Biochemist: The target is a DUF4156 domain-containing protein from Weeksellaceae: MRYILPFTVLFLASCESSNDKCDCTQQRWERTAEYQGTSQTIVAATPWSGMGTEEPIGSNDCSLDGSLASAGVQTSTVLPNGNTRKEEYEYRITCY

The starting minibinder is: DLEKIMKGIRILKDYLAYKEGPEYAPVSEEKMKKAVKILLKIFKEKAKEGKITEEEFKELEKYYYEGTLESYKKLKELAKKLYRKVRQ

Here is the predicted structure of the unmutated complex.
């Protein structure tokens, strides 16, 4: 016996608004991380925190949403215990 | 108006990121709700202008009052979609 499933049909009449283009921004995010010795193993880190304001990036490509524009290390300090403290940053892309 | 909609979406996104894991700076529920209320007020006016439908606005409002993490994710996605409709 076939089940009678409720058939929910969404009207798609509003789908023709162009969703191909987005307003993309970037914003700097920062954290401080301590690494064991000179390895890539994190032993402590602050949460990533958004800094400054969002800045337009001139792209309308929605696929950029959630990607990194750039990343790096602002400062790196060898601590007395031999660990390394890095002040790290990312420029993260959000598309609207 | 558009800048405030984008800000509301951004603060909601940051709130949801914090609730999904501790690697992001905290965003209070109070701050998020304040920003989303401003966004809802603007979309209510856009519905009166016919730029979005009343049904679309009511759906946003429903997600806000449901108040679950899942409903807030749906609110964010719908708000982004409606933002694109009104920015034209």
């Amino acid at each position: 016996m076939r089940y009678i499933l409720p058939f929910t049909v969404l009207f798609l009449a509003s789908c023709e608004s162009s969703n191909d283009k987005c307003d993309c921004t970037q914003q700097r995010w920062e954290r401080t991380a301590e690494y064991q010795g000179t390895s890539q193993t994190i032993v402590a880190a602050t949460p990533w925190s958004g800094m400054g304001t969002e800045e337009p990036i001139g792209s309308n490509d929605c696929s950029l949403d959630g990607s990194l524009a750039s990343a790096g290390v602002q400062t790196s300090t060898v601590l007395p215990n031999g660990n390394t403290r890095k002040e790290e940053y990312e420029y993260r892309i959000t598309c609207y | 108006d558009l800048e405030k909609i984008m800000k509301g979406i951004r603060i909601l996104k940051d709130y949801l990121a914090y609730k999904e894991g501790p690697e992001y700076a905290p965003v209070s529920e109070e701050k998020m709700k304040k920003a989303v209320k401003i966004l809802l007020k603007i979309f209510k006016e856009k519905a009166k202008e016919g730029k979005i439908t009343e049904e679309e606005f009511k759906e946003l409002e429903k997600y806000y009052y449901e108040g679950t993490l899942e409903s807030y994710k749906k609110l964010k996605e719908l708000a982004k979609k409606l933002y694109r409709k009104v920015r034209q």

Structural biologist: All structures and binding outcomes here are computed rather than measured.

Biochemist: Take R10E. The binder's R10, in helix 1, hydrogen-bonds to target Q27 and forms a salt bridge with target E54. Is the candidate worse than the start?

Structural biologist: Yes, predicted binding is far worse, with no reliable bound arrangement. A carboxylate probably repels E54 where arginine attracted it.

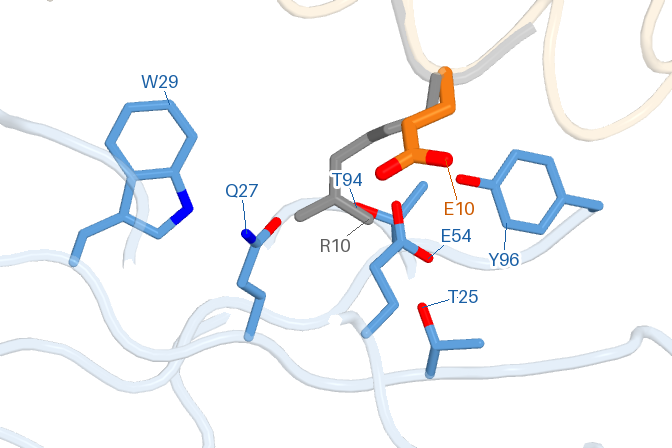
R10E near target Q27 and E54, with the old side chain gray, the new one orange and target residues blue. These views use one predicted model apiece and draw its polar contacts as dashes; the description keeps to bonds found in a majority of the models.

Biochemist: The binder's loop residue A25 pairs backbones with target W48 and rests against S49. Is A25G stronger, weaker or unchanged?

Structural biologist: Weaker, by prediction, and its placement is uncertain. Glycine may loosen the loop that holds the backbone pairing in register.

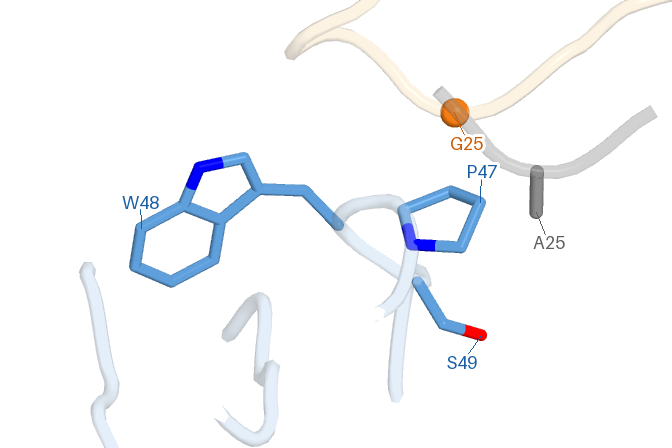
A25G beside target P47, W48 and S49.

Biochemist: What's the likely effect of M6I/Y83H? Both original residues lean on target Y96, and Y83, in helix 4, also hydrogen-bonds to target D23.

Structural biologist: Likely a large loss in binding, with no convincing complex. Histidine may fall short of D23, or branched isoleucine may fit poorly; the two aren't separable.

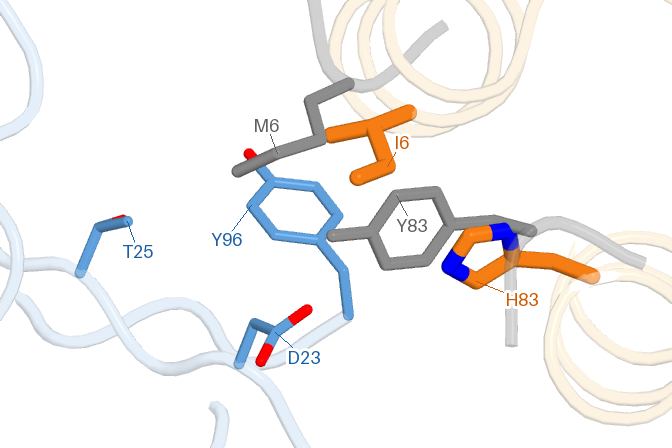
M6I/Y83H near target D23 and Y96.

Biochemist: How does binding shift with R10E/R84W? R10 engages target Q27 and E54, while R84 lies against target Y96.

Structural biologist: It is predicted to fall steeply, without a dependable docking. R10E does that alone, so we learn little about tryptophan at 84.

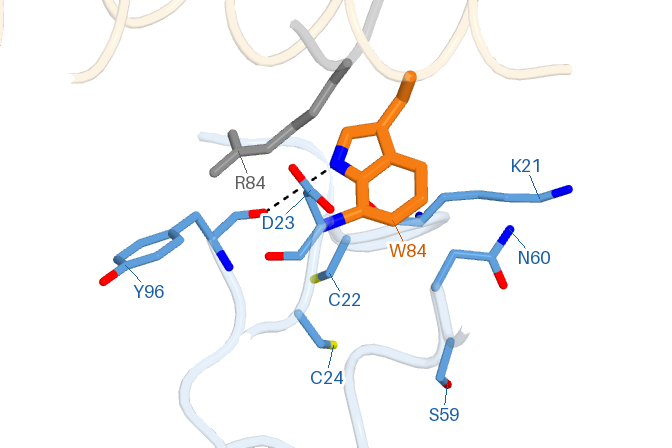
R84W, from R10E/R84W, near target C22, D23 and Y96.

Biochemist: Does Y24W/R87K enhance binding? Y24 contacts target W29 and hydrogen-bonds to R92. The binder's R87 forms a salt bridge with target D23 and hydrogen-bonds to the K21 backbone.

Structural biologist: No, predicted binding is greatly diminished, and no clear complex emerges. Lysine keeps the charge but lacks arginine's spread of hydrogen-bond donors, while tryptophan is bulkier and has no hydroxyl. Either could be responsible.

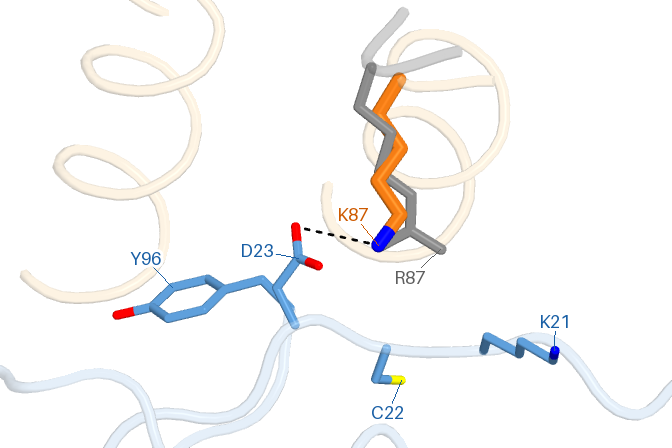
R87K, from Y24W/R87K, near target K21 and D23.

Biochemist: Should D14N/A25E be avoided? D14 touches target W29, and A25 meets target W48 and S49.

Structural biologist: No, it boosts predicted binding and becomes the reference, the design we build on. N14 still touches W29. E25 keeps the backbone pairing, reaches W29, and hydrogen-bonds to S49 and the G50 backbone. Those additions plausibly help, though neither mutation is isolated.

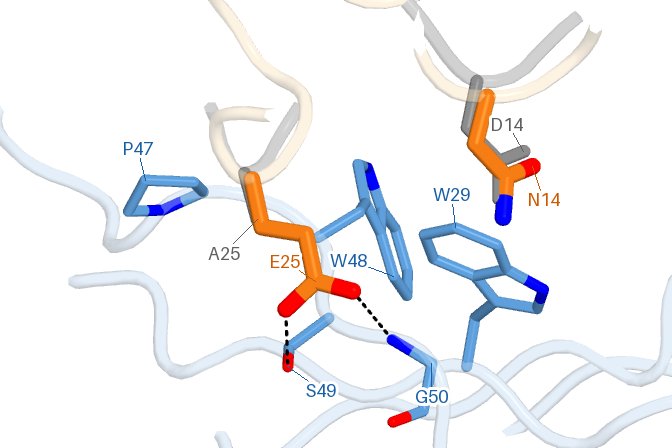
D14N/A25E with target W29, W48, S49 and G50.

Biochemist: Is M6K/N14D worse than that reference? M6 sits against target Y96, and N14 against target W29.

Structural biologist: No, the predictions are comparable, so the reference stays. K6 still covers Y96, while D14 only grazes W29. The binder's R10 gains hydrogen bonds to target Q27, T94 and Y96, and R87 loses its packing against D23, so gains and losses may cancel.

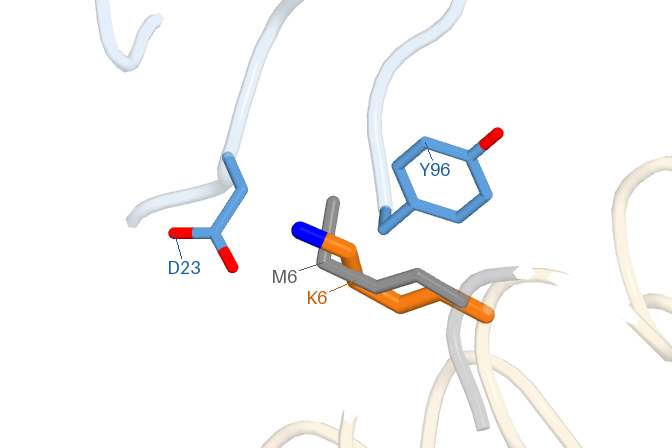
M6K, from M6K/N14D, near target D23 and Y96.

Biochemist: Classify E23L/R87W as stronger, weaker or unchanged. The binder's E23 pairs backbones with target W48, and R87 holds target K21 and D23.

Structural biologist: Much weaker in the prediction, with no trustworthy binding mode. Tryptophan cannot form the salt bridge, which may explain it, although leucine could also disturb the loop.

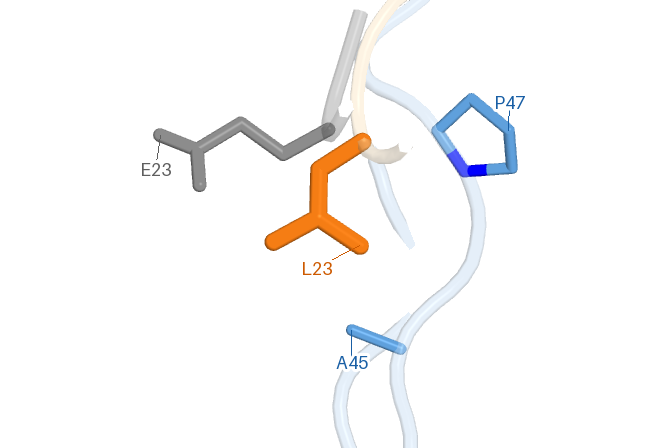
E23L, from E23L/R87W, near target A45 and P47.

Biochemist: What's the likely effect of R87Y alone, replacing that same partner of target K21 and D23?

Structural biologist: Likely a large drop in binding. Y87 finds no lasting target contact, while the binder's K13 trades packing on target T94 for a hydrogen bond. This single mutation suggests that arginine's grip on the acid and nearby backbone matters.

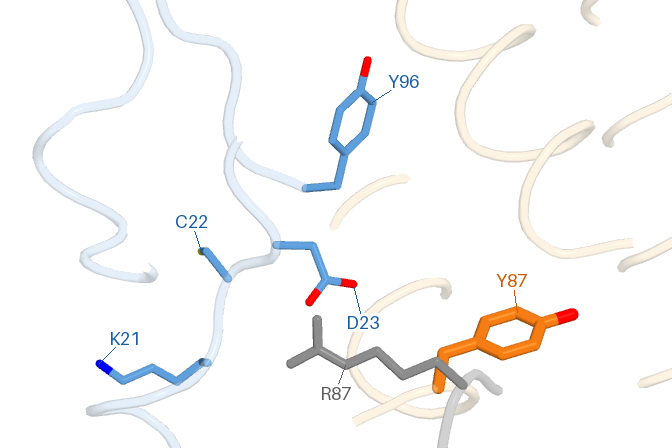
R87Y near target K21, C22 and D23.

Biochemist: Does binding shift with M6R/L16I? M6 lies on target Y96; L16, also in helix 1, has no persistent target contact.

Structural biologist: It shifts upward in the prediction, making this the new reference. R6 stays on Y96, and I16 still makes no regular contact. The binder's K13 gains a hydrogen bond to target T94, and Y24 picks up target W29 and R92, though R87 packs less on D23. Arginine may suit the aromatic ring, but the credit could belong to either mutation.

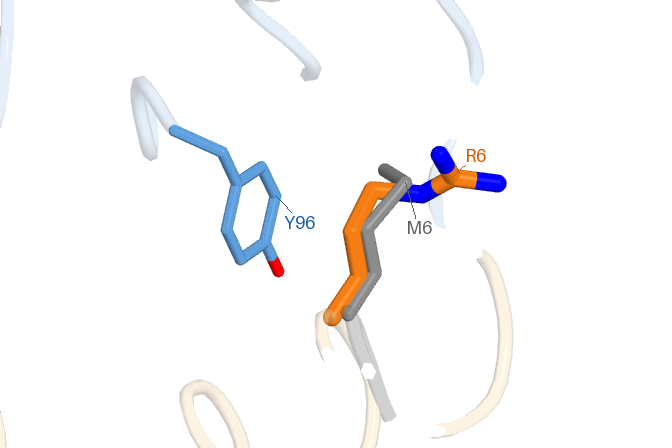
M6R, from M6R/L16I, beside target Y96.

Biochemist: Is binding enhanced by E25P/K33E? E25 contacts target W29, W48, S49 and G50. K33, in helix 2, makes no consistent target contact.

Structural biologist: No, it is expected to be sharply diminished, and the complex is poorly defined. Proline lacks both a backbone NH and glutamate's polar tip, so it probably disrupts the pairing with that target loop. The charge reversal at 33 may contribute.

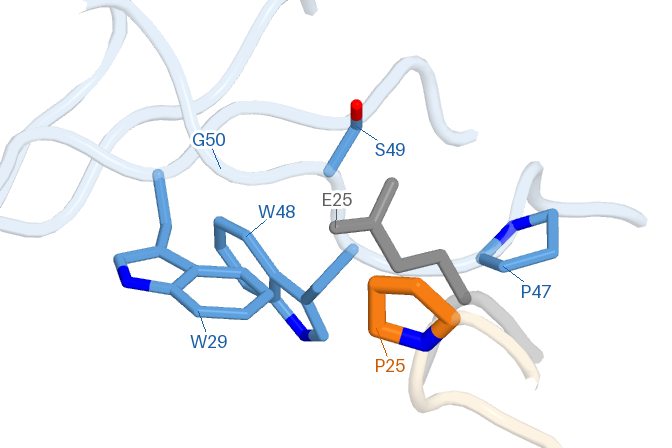
E25P, from E25P/K33E, near target W48, S49 and G50.

Biochemist: Should we avoid E23D/R87N? E23 bonds to the backbone of target W48, and R87 to target K21 and D23.

Structural biologist: Yes, predicted binding drops heavily. The binder's new D23 keeps its backbone bond. N87 hydrogen-bonds to the target's D23, but the salt bridge and K21 bond disappear. Binder K13 also stops packing on T94, and Y24 and E25 on W29. A short, neutral amide seems a poor substitute for arginine, though E23D may share the blame.

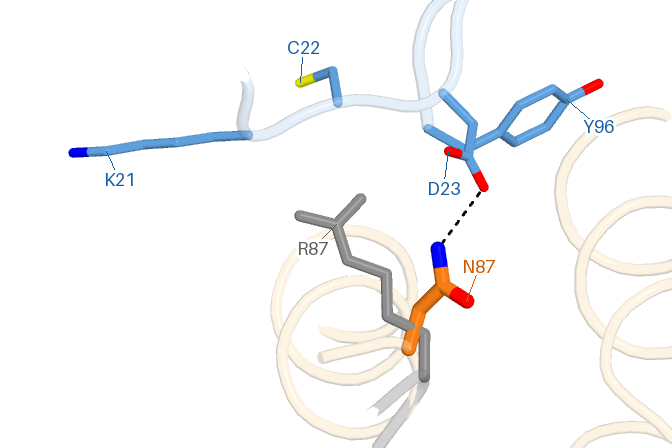
R87N, from E23D/R87N, near target K21 and D23.

Biochemist: The binder's T68 is in a loop, with no stable target contact. Is T68S worse than the reference?

Structural biologist: No, they're computed to be comparable, and we keep threonine. Serine doesn't engage the target either, so the missing methyl probably matters little.

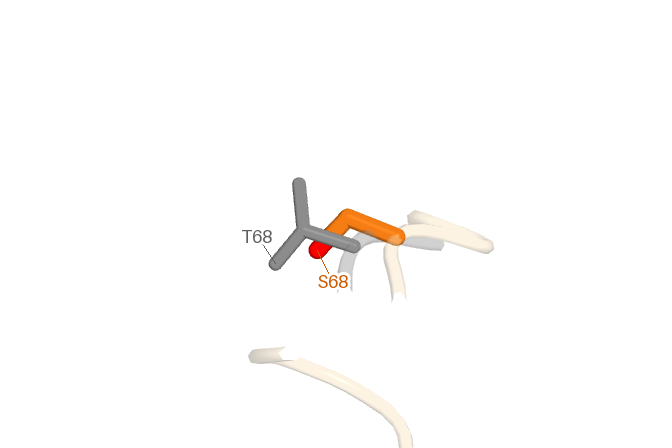
T68S, with no target residue close enough to draw.

Biochemist: Where does R10K/N14S belong: stronger, weaker or unchanged? R10 currently forms a salt bridge with target E54, and N14 touches target W29.

Structural biologist: Predicted to be far weaker. K10 hydrogen-bonds to Q27 and touches E54 and Y96, but forms no salt bridge, and S14 lets go of W29. Binder K13 leaves T94 and pairs with target D65, while E25 loses its G50 bond. Smaller side chains may cover this surface less well, but I can't single out either.

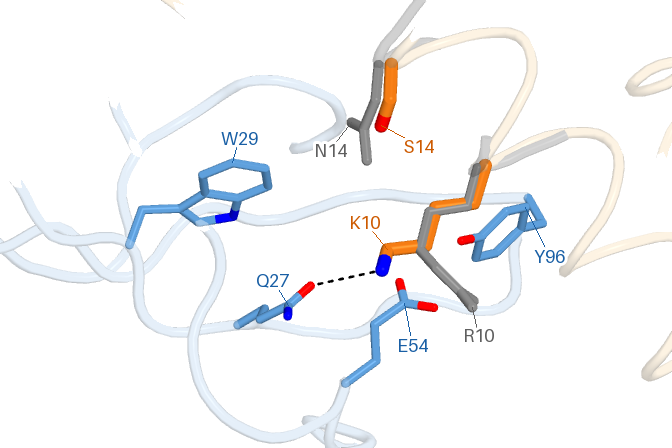
R10K/N14S near target Q27, W29, E54 and Y96.

Biochemist: What's the likely effect of R10W, replacing the arginine paired with target E54?

Structural biologist: Likely no real change in binding, so the reference stands. W10 hydrogen-bonds to Q27 and rests on Q27 and E54, while binder K13 loses its T94 hydrogen bond. Broad packing apparently makes up for the salt bridge, so positive charge seems dispensable here.

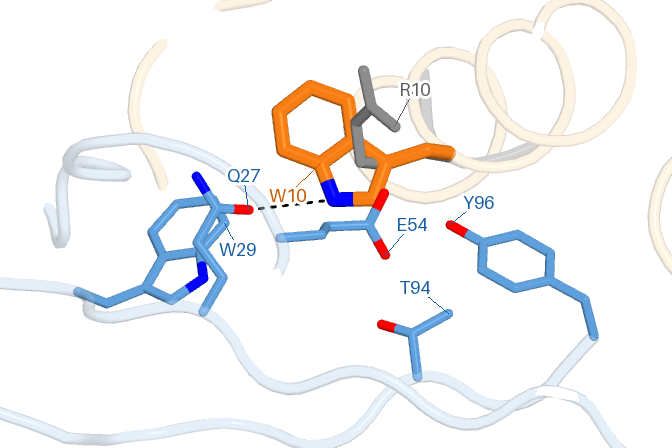
R10W near target Q27 and E54.

Biochemist: And how does binding shift with R10Y, at that same contact with target E54?

Structural biologist: Upward, by prediction, so we keep it. Y10 hydrogen-bonds to Q27 and packs against Q27, E54, T94 and Y96. Binder K13 loses its T94 hydrogen bond, and R84 its contacts with target N19 and C22. Tyrosine spans more of the target's strands than tryptophan does, which probably outweighs those losses.

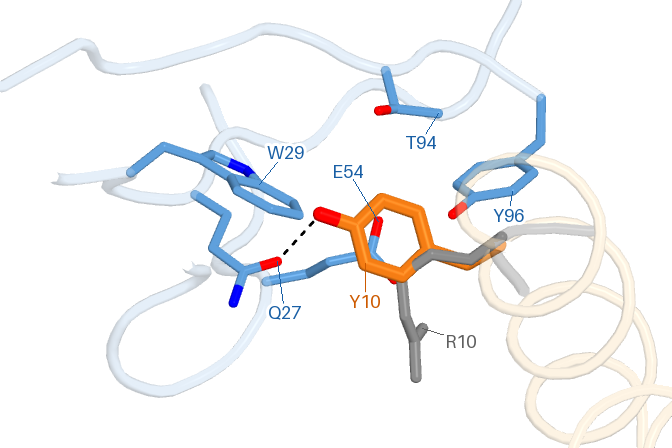
R10Y with target Q27, E54, T94 and Y96.

Biochemist: Which design is best overall?

Structural biologist: That one, carrying M6R/R10Y/D14N/L16I/A25E. It is predicted to bind far better than the start, with a confidently modelled interface: DLEKIRKGIYILKNYIAYKEGPEYEPVSEEKMKKAVKILLKIFKEKAKEGKITEEEFKELEKYYYEGTLESYKKLKELAKKLYRKVRQ

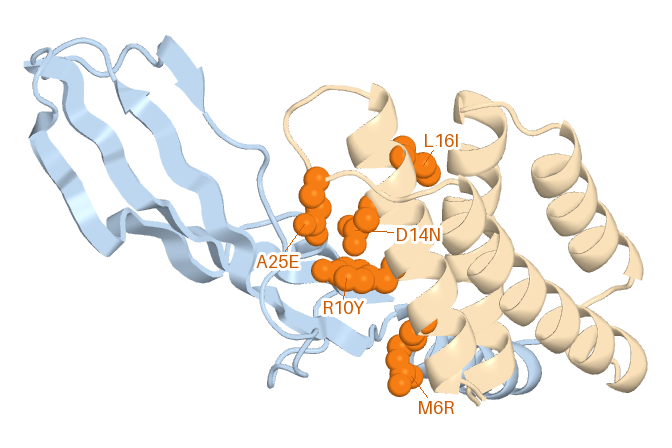
The final complex, with the target pale blue, the binder pale orange and mutated side chains as orange spheres.

Biochemist: So what does this target want from a binder?

Structural biologist: The predictions favor three contact regions. On helix 1, they prefer tyrosine at 10, a neutral ring that can hydrogen-bond to target Q27. Around it, R6 and I9 cover target Y96, K13 meets T94, and N14 meets W29.

In the binder's loop, they favor backbone pairing from 23 and 25 to target W48, tyrosine at 24 against W29 and W48, and glutamate at 25 reaching S49 and G50.

On helix 4, they favor arginine at 87 and tyrosine at 83, both holding target D23. R84 adds packing on Y96, and K80 pairs with D65, though that lysine is never varied.

They disfavor glutamate at 10, glycine and probably proline at 25, and replacing R87: every candidate lacking it fares far worse, although only R87Y isolates the effect.